A cysteine in one of the target's helices marks the binding site on this long-chain-fatty-acid--CoA ligase from teleost fish. Around it lie isoleucines, threonines and several acidic side chains. The binder is an 87-residue miniprotein.

Target sequence: MEGENVATNEVTDILITVDCIEEANVYGVKVPGHEGRIGMAAVKLKDGHEFDGSDTYECVKTSLPIYARPRFIRIQNSLALTGTFKKIKAKLAEDGFNPATIHDPLYILDENKGYIPMTQEMYDSISSGRVRL

Starting binder: QEEEEEEEEEQYYLFLKRKKFILKRFGKKMLDFVADYRKKRRRLGKKERKLLEEKFRARIKRMIQRAFRVFRYIPRRYEEELRRFRQ

Predicted starting complex, target first:
Amino acid sequence: MEGENVATNEVTDILITVDCIEEANVYGVKVPGHEGRIGMAAVKLKDGHEFDGSDTYECVKTSLPIYARPRFIRIQNSLALTGTFKKIKAKLAEDGFNPATIHDPLYILDENKGYIPMTQEMYDSISSGRVRL
Amino acid sequence: QEEEEEEEEEQYYLFLKRKKFILKRFGKKMLDFVADYRKKRRRLGKKERKLLEEKFRARIKRMIQRAFRVFRYIPRRYEEELRRFRQ
Repeated sequence: MEGENVATNEVTDILITVDCIEEANVYGVKVPGHEGRIGMAAVKLKDGHEFDGSDTYECVKTSLPIYARPRFIRIQNSLALTGTFKKIKAKLAEDGFNPATIHDPLYILDENKGYIPMTQEMYDSISSGRVRL
Repeated sequence: QEEEEEEEEEQYYLFLKRKKFILKRFGKKMLDFVADYRKKRRRLGKKERKLLEEKFRARIKRMIQRAFRVFRYIPRRYEEELRRFRQ
């Protein structure tokens, strides 16, 4: 309810404080073997910046409780954040987190290394149940 | 009893740390917006400067609004964490 909306807005408000992030859109994705949805953020990078996974992790680790930290990040420098907010979030959630079908750069939260690039092997491990999130 | 008190003190310090960290990041981000605006402004003519200024003011206004929202989230989250801990 309002708690869920506050949680996504709260995460967004925190993410935009990261130096490299211009805009962020937080949503939930389905993950095989998990009930409910796992947090994910589509981010637009500031012009001339590359994604800084370490700074982003420091920000979410310090500012958000464990359950509120996005587990996946998708880099979208296109204008996917234009248009109706509800329609954009629904499409992003439907896209999920599979690197085979998503051509934007994807990152996954590692407890020790921060946000590291998502590989097909990592996706396969999560989807098969060999790795739990 | 003593362990419970120590845990509550830890939660309070985490709340203060989170608050200070977020304030510093918002401040830094806003200063970066100002520096970026000044840099871009020097390279533009009068007509383009007006458009840039309007965009800059809108960005600052949005950032201030976000900061106010975060300041409301922080006490609410702290209360929620305390309730979870005490259960």

The binder's first helix meets the target around Thr17, Asp19, Cys59 and Thr62, while its second faces target Glu10, Asp13, Ile14 and Tyr67. All structures and binding changes described here are computed, not measured. Each variant is compared with the reference, the best design up to that point.

## Variant 1

The replacements p.Phe33Asn/p.Met63Leu are expected to enhance affinity, and both enter the reference. Binder position 33 has no stable target contact with either side chain. In the second helix, Met63 rests against target Ile16, whereas the shorter Leu63 only grazes it. The contacts do not explain the gain.

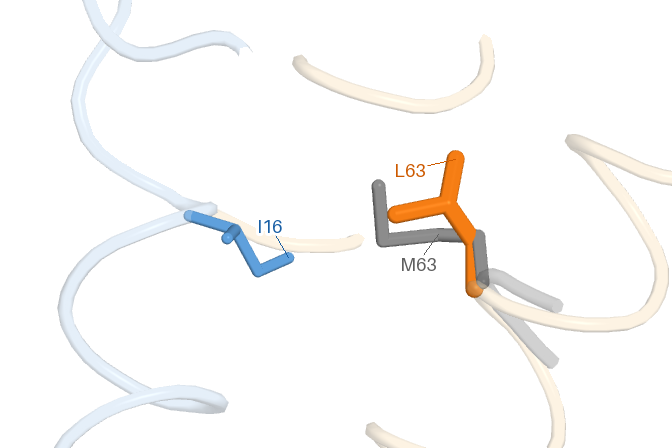
The p.Met63Leu replacement beside target Ile16, with the old side chain gray, the new one orange and target residues blue. The close-ups each come from a single predicted structure, whose polar contacts are dashed; the text counts only contacts that most of the models share.

## Variant 2

With p.Phe56Tyr/p.Arg77Glu, predicted affinity falls sharply and no reliable pose emerges. In the reference, binder Phe56 makes no lasting contact, and Arg77, late in the second helix, lies against target Pro65. Glutamate shortens that side chain and reverses its charge, but neither replacement can be singled out.

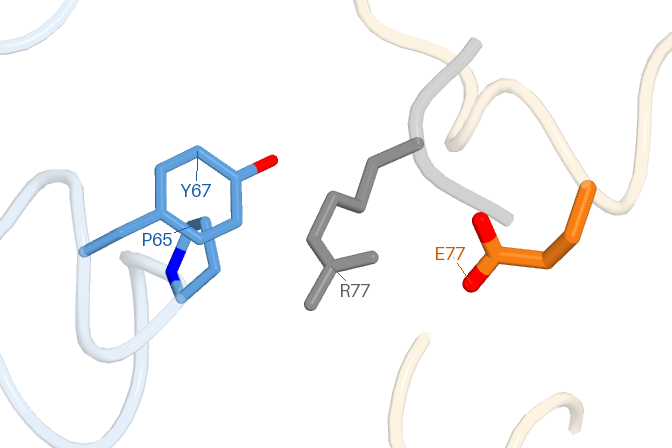
The p.Arg77Glu replacement, overlaid on the reference pose, with target Pro65 and Tyr67.

## Variant 3

For p.Ile74Phe/p.Phe85Ile, predicted affinity rises, and the pair is carried forward. Binder Ile74 has no persistent contact, but the larger Phe74 reaches target Ile14. Binder Ile22 also gains packing against target Thr17, while position 85 stays uninvolved. Added hydrophobic burial by the ring is a plausible cause, though it is not tested alone.

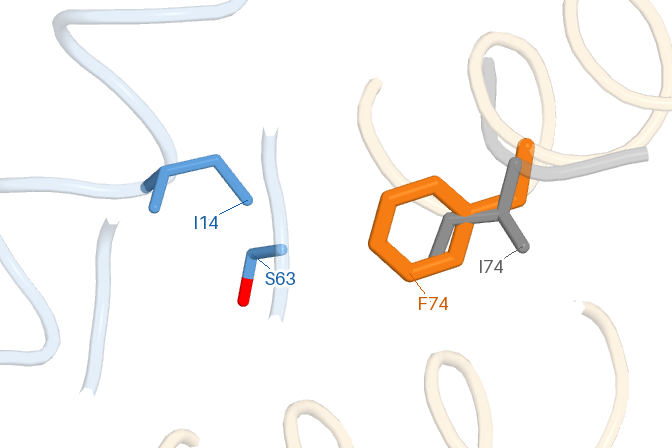
The p.Ile74Phe replacement with target Ile14 and Ser63.

## Variant 4

The combination p.Arg18Leu/p.Arg72Met/p.Phe74Met/p.Arg77Trp is expected to reduce affinity greatly and yields no dependable pose. Leucine cannot reproduce binder Arg18's hydrogen bond to the target Thr62 backbone, and Met74 replaces the ring on target Ile14. Binder Arg77 now forms a salt bridge with target Glu10 in the reference, which tryptophan cannot do. Binder Arg72 has no regular partner. Several losses may contribute.

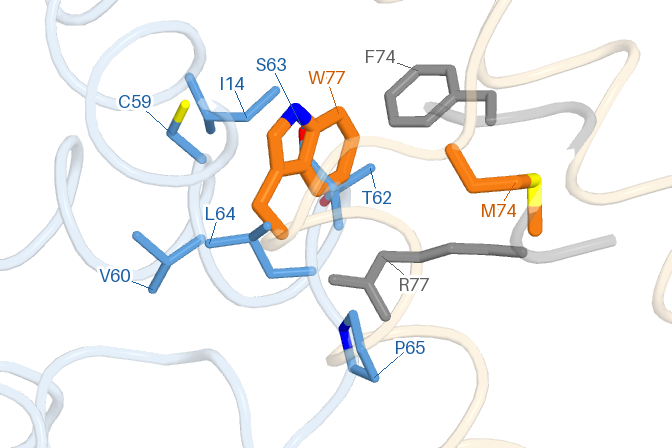
The p.Arg77Trp/p.Phe74Met replacements, overlaid on the reference pose, with target residues including Ile14, Thr62 and Pro65.

## Variant 5

Under p.Glu3Ser/p.Glu5Ala/p.Arg38Lys/p.Arg77Glu, predicted affinity drops steeply. The first three binder positions make no stable contact before or after. Glu77 keeps none of the arginine's interactions with target Glu10, Pro65 and Tyr67. The pose also shifts: binder Phe21 leaves target Cys59, while binder Arg18 and Ile22 settle against target Ser63. The loss may reflect this wider rearrangement.

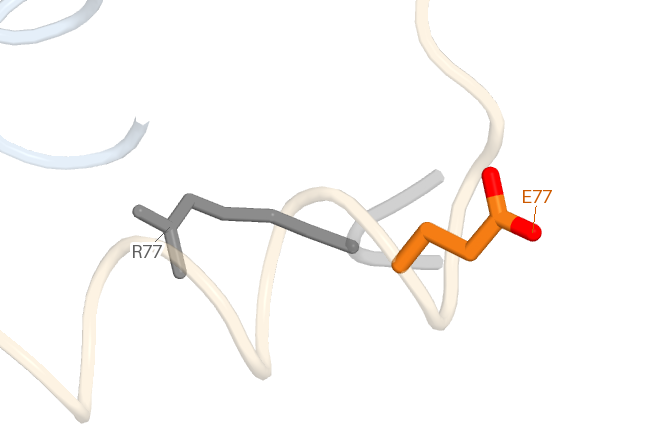
The p.Arg77Glu replacement, with the reference binder overlaid on the new pose and no target residue near enough to draw.

## Variant 6

A large fall in predicted affinity follows p.Phe21Leu/p.Phe26Lys/p.Arg66Leu/p.Tyr73Trp, and the binder cannot be placed with confidence. In the reference, binder Phe21 covers target Glu58, Cys59 and Thr62, and binder Phe26 covers target Ile16 and Thr17. Binder Arg66 and Tyr73 engage target Asp13 through a salt bridge and a hydrogen bond. Disturbing packing and polar pairing on both helices probably removes too much at once.

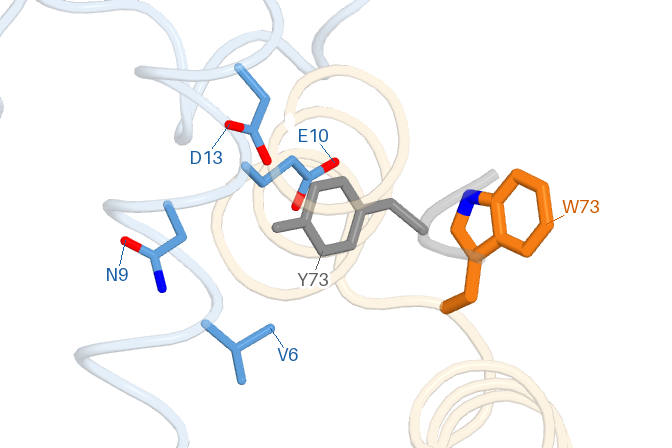
The p.Tyr73Trp replacement, overlaid on the reference pose, with target Val6, Asn9, Glu10 and Asp13.

## Variant 7

The set p.Arg18Gln/p.Arg66Lys/p.Tyr73Lys/p.Arg76Val is expected to reduce affinity. Binder Gln18 preserves the hydrogen bond to the target Thr62 backbone. Binder Lys66 keeps the salt bridge to target Asp13 but not to Glu23. Binder Lys73 retains only packing on target Glu10, losing the tyrosine's hydrogen bonds and broader footprint, and binder Phe74 leaves target Ile14. Position 76 has no steady partner either way. Poorer seating of the second helix may account for the decline.

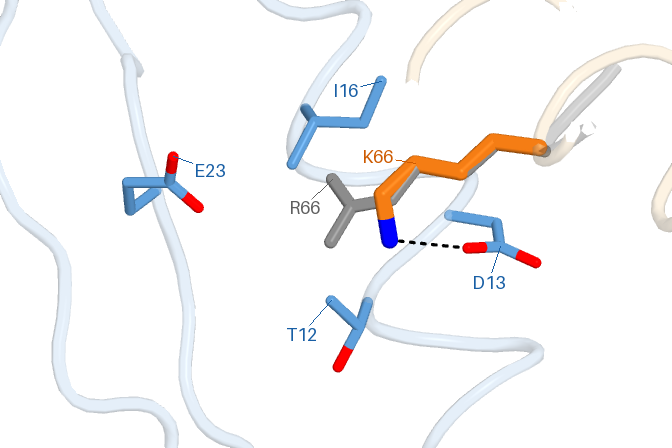
The p.Arg66Lys replacement with target Thr12, Asp13, Ile16 and Glu23.

## Variant 8

With p.Ala35Ser/p.Lys55Ala, predicted affinity is essentially unchanged, and the reference stands. These binder positions, one in each helix, form no lasting target contact with either the old or the new side chains.

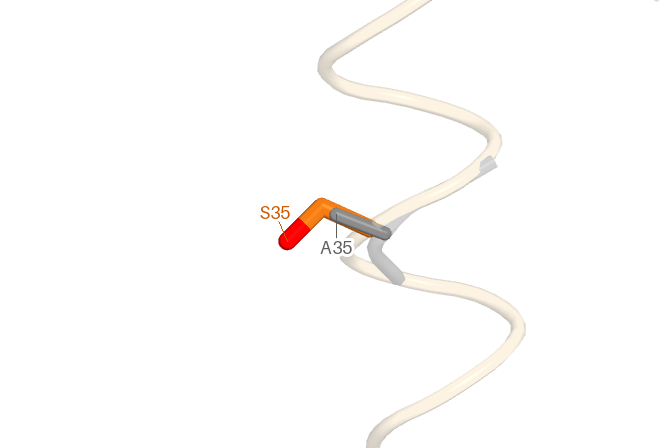
The p.Ala35Ser replacement, with no target residue close enough to show.

## Variant 9

The pair p.Glu10Ala/p.Arg41Tyr leaves predicted affinity about level and is not adopted. Both residues belong to the binder's first helix and do not engage the target before or after, which may explain why removing their charges is tolerated.

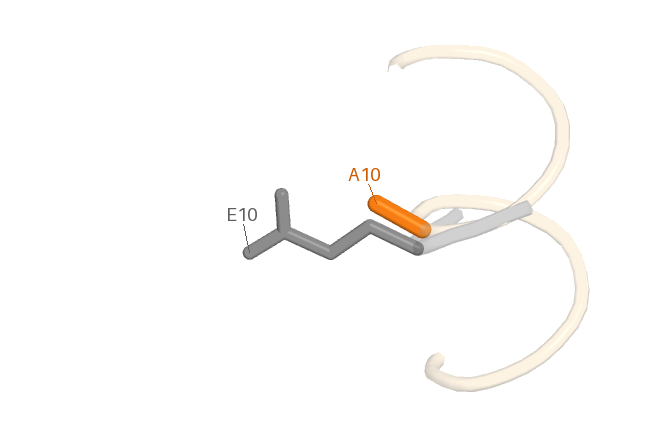
The binder's p.Glu10Ala replacement, with no target residue in range.

## Variant 10

Introducing p.Phe26His/p.Leu63Tyr is expected to reduce affinity substantially. Binder His26 keeps the phenylalanine's contact with target Thr17 but loses Ile16, which binder Tyr63 now covers. Binder Arg25 loses its hydrogen bond to the target Thr17 backbone, and binder Tyr73 and Phe74 lose packing on target Asp13 and Ile14. A more polar ring at 26 may suit this patch poorly, or the bulkier residue at 63 may displace the second helix.

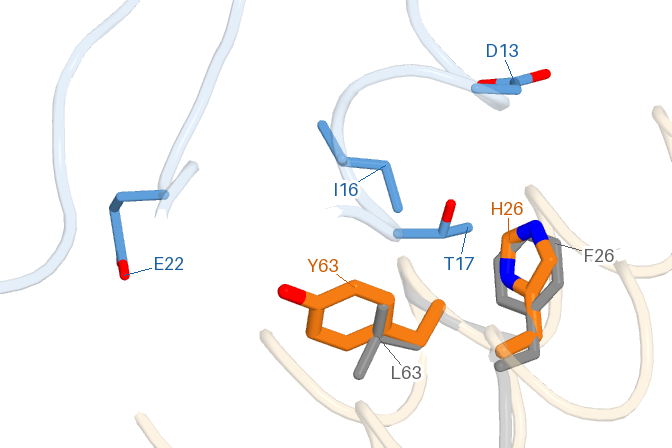
The p.Phe26His/p.Leu63Tyr replacements with target Asp13, Ile16, Thr17 and Glu22.

## Variant 11

Predicted affinity falls far with p.Asp32Ser/p.Arg59Pro/p.Arg72Met/p.Glu80Asp. Binder Ser32 trades an unfavorable approach to target Asp19 for hydrogen bonds with target Asp19 and Lys46. However, binder Lys28 loses its salt bridge to that aspartate, and binder Val70 leaves target Ile14. Marginal contacts from binder positions 59 and 80 disappear, and 72 still has none. Proline lacks the backbone hydrogen-bond donor a helix needs, so Pro59 may distort the second helix and mask any benefit of serine.

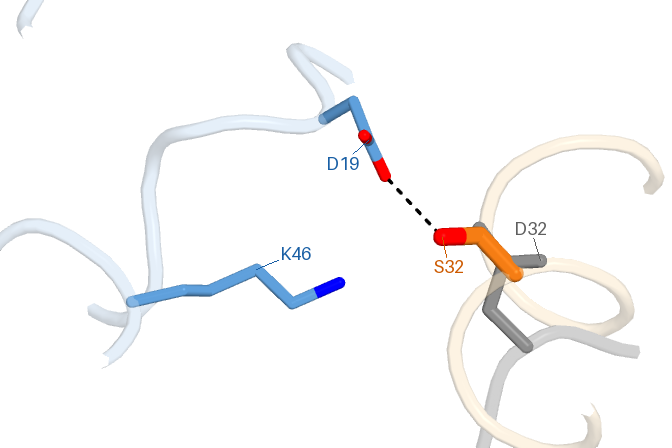
The p.Asp32Ser replacement with target Asp19 and Lys46.

## Variant 12

The replacements p.Glu3Ser/p.Phe21Leu lower predicted affinity. Binder position 3 remains uninvolved. Whereas binder Phe21 spans target Glu58, Cys59 and Thr62, Leu21 reaches only Thr62. Neighboring binder residues Ile22, Arg25 and Phe26 also lose interactions with target Ile16 or Thr17. The broad, flat ring seems to seat the first helix better than leucine does.

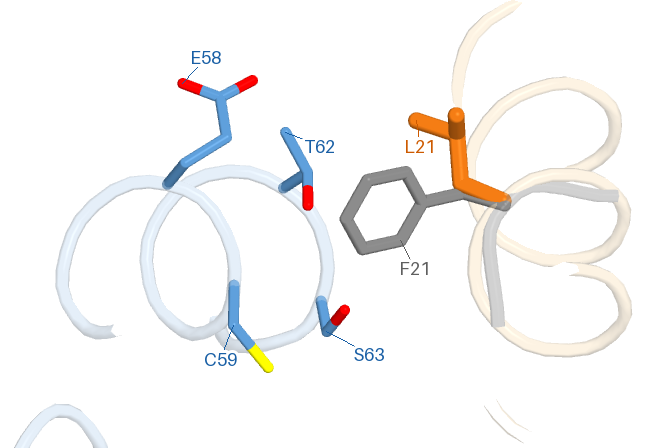
The p.Phe21Leu replacement with target Glu58, Cys59, Thr62 and Ser63.

## Variant 13

For p.Arg77Glu/p.Glu79Lys, the expected result is reduced affinity. Binder Glu77 gives up the arginine's contacts and places a negative charge near target Glu10, although binder Arg76 takes over the salt bridge. Position 79 makes no stable contact in either form. Repulsion may contribute in this particular pose.

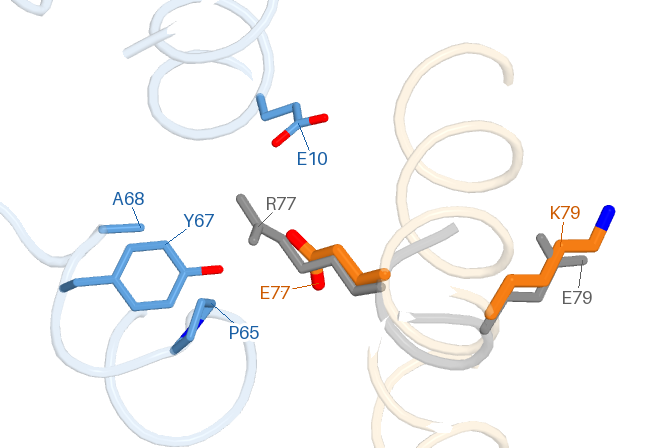
The p.Arg77Glu/p.Glu79Lys replacements with target Glu10, Pro65, Tyr67 and Ala68.

## Variant 14

With p.Arg25Gln/p.Arg77Glu, predicted affinity declines steeply, and no trustworthy pose results. In the reference, binder Arg25 lies across target Thr17 and Cys59, hydrogen-bonds to the Thr17 backbone and pairs with target Asp55. Shorter, neutral glutamine cannot form that salt bridge, but its effect is inseparable from the charge reversal at 77.

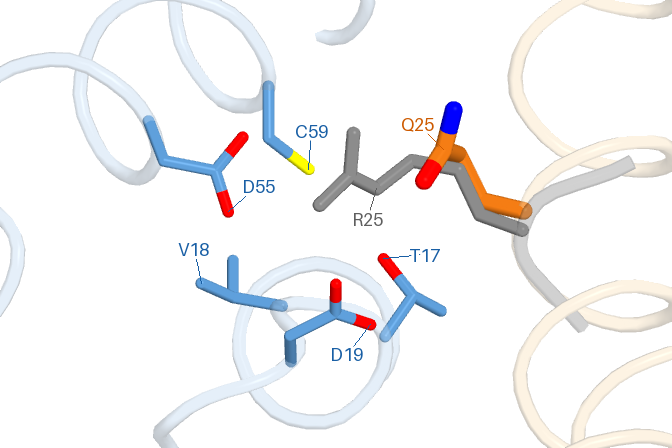
The p.Arg25Gln replacement, overlaid on the reference pose, with target residues including Thr17, Asp55 and Cys59.

## Variant 15

The pair p.Lys29Pro/p.Tyr73Phe is expected to reduce affinity severely, leaving the pose uncertain. In the reference, binder Lys29 donates hydrogen bonds to the backbone of target Ile16, Val18 and Ile21. Proline cannot do this and may bend the first helix. Binder Phe73 keeps a ring but lacks the hydroxyl for bonding to target Asp13. Either change could contribute.

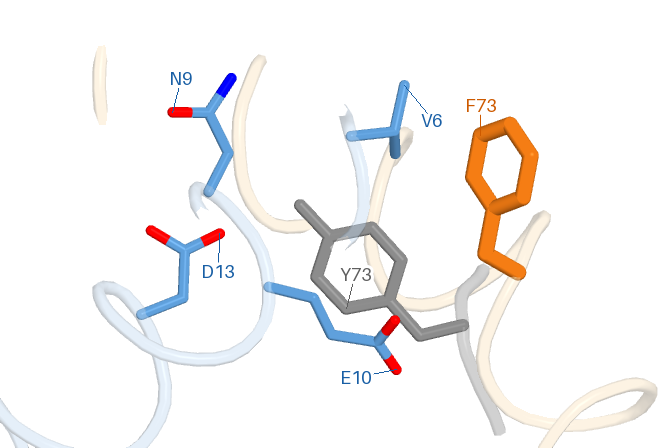
The p.Tyr73Phe replacement, overlaid on the reference pose, with target Val6, Asn9, Glu10 and Asp13.

## Variant 16

With p.Lys46Gly/p.Glu54Ala/p.Pro75Leu/p.Arg77Glu, predicted affinity rises, and all four replacements are kept. Binder positions 46, in the connecting loop, and 54 and 75, in the second helix, make no stable contact before or after. Binder Glu77 retains a hydrogen bond to target Tyr67 but loses the arginine's contacts with Glu10 and Pro65. Binder Arg76 pairs with target Glu10 instead, and binder Arg18 gains packing on target Ser63.

Every earlier variant carrying Glu77 has lower predicted affinity than its reference, so context evidently matters. Removing Pro75 may regularize the helix and accommodate the glutamate, but no variant isolates this.

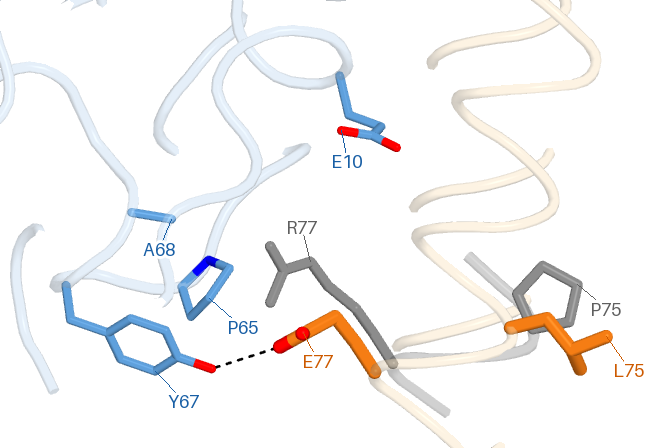
The p.Arg77Glu/p.Pro75Leu replacements with target Glu10, Pro65, Tyr67 and Ala68.

## Final design and site preferences

Variant 16 is the best design overall and also carries the replacements from variants 1 and 3. Its modelled interface is confident, and its predicted affinity is far above that of the starting binder.

Final binder: QEEEEEEEEEQYYLFLKRKKFILKRFGKKMLDNVADYRKKRRRLGGKERKLLEAKFRARIKRLIQRAFRVFRYFLREYEEELRRIRQ

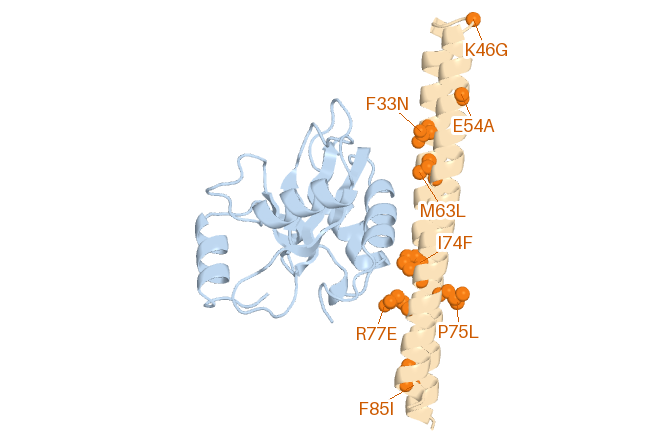
The final complex, with the target pale blue, the binder pale orange and side chains that differ from the start as orange spheres.

Because every variant combines replacements, individual preferences remain inferences. The predictions favor aromatic binder residues along the interface: Phe21 over target Cys59 and Thr62, Phe26 on Thr17, Tyr73 against Glu10, and Phe74 on Ile14, alongside the aliphatic binder residues Ile22 and Val70.

They also favor long, basic binder side chains facing the target's acids: Arg25 at Asp55, Lys28 at Asp19, Arg66 and Arg69 at Asp13, and an arginine at 76 or 77 for Glu10. Binder Arg18 and Lys29 supply hydrogen bonds to the target backbone.

The predictions weigh against smaller or more polar substitutes for the aromatic residues, and against new prolines within either helix. Glutamate at binder position 77 is favored only together with Gly46, Ala54 and Leu75.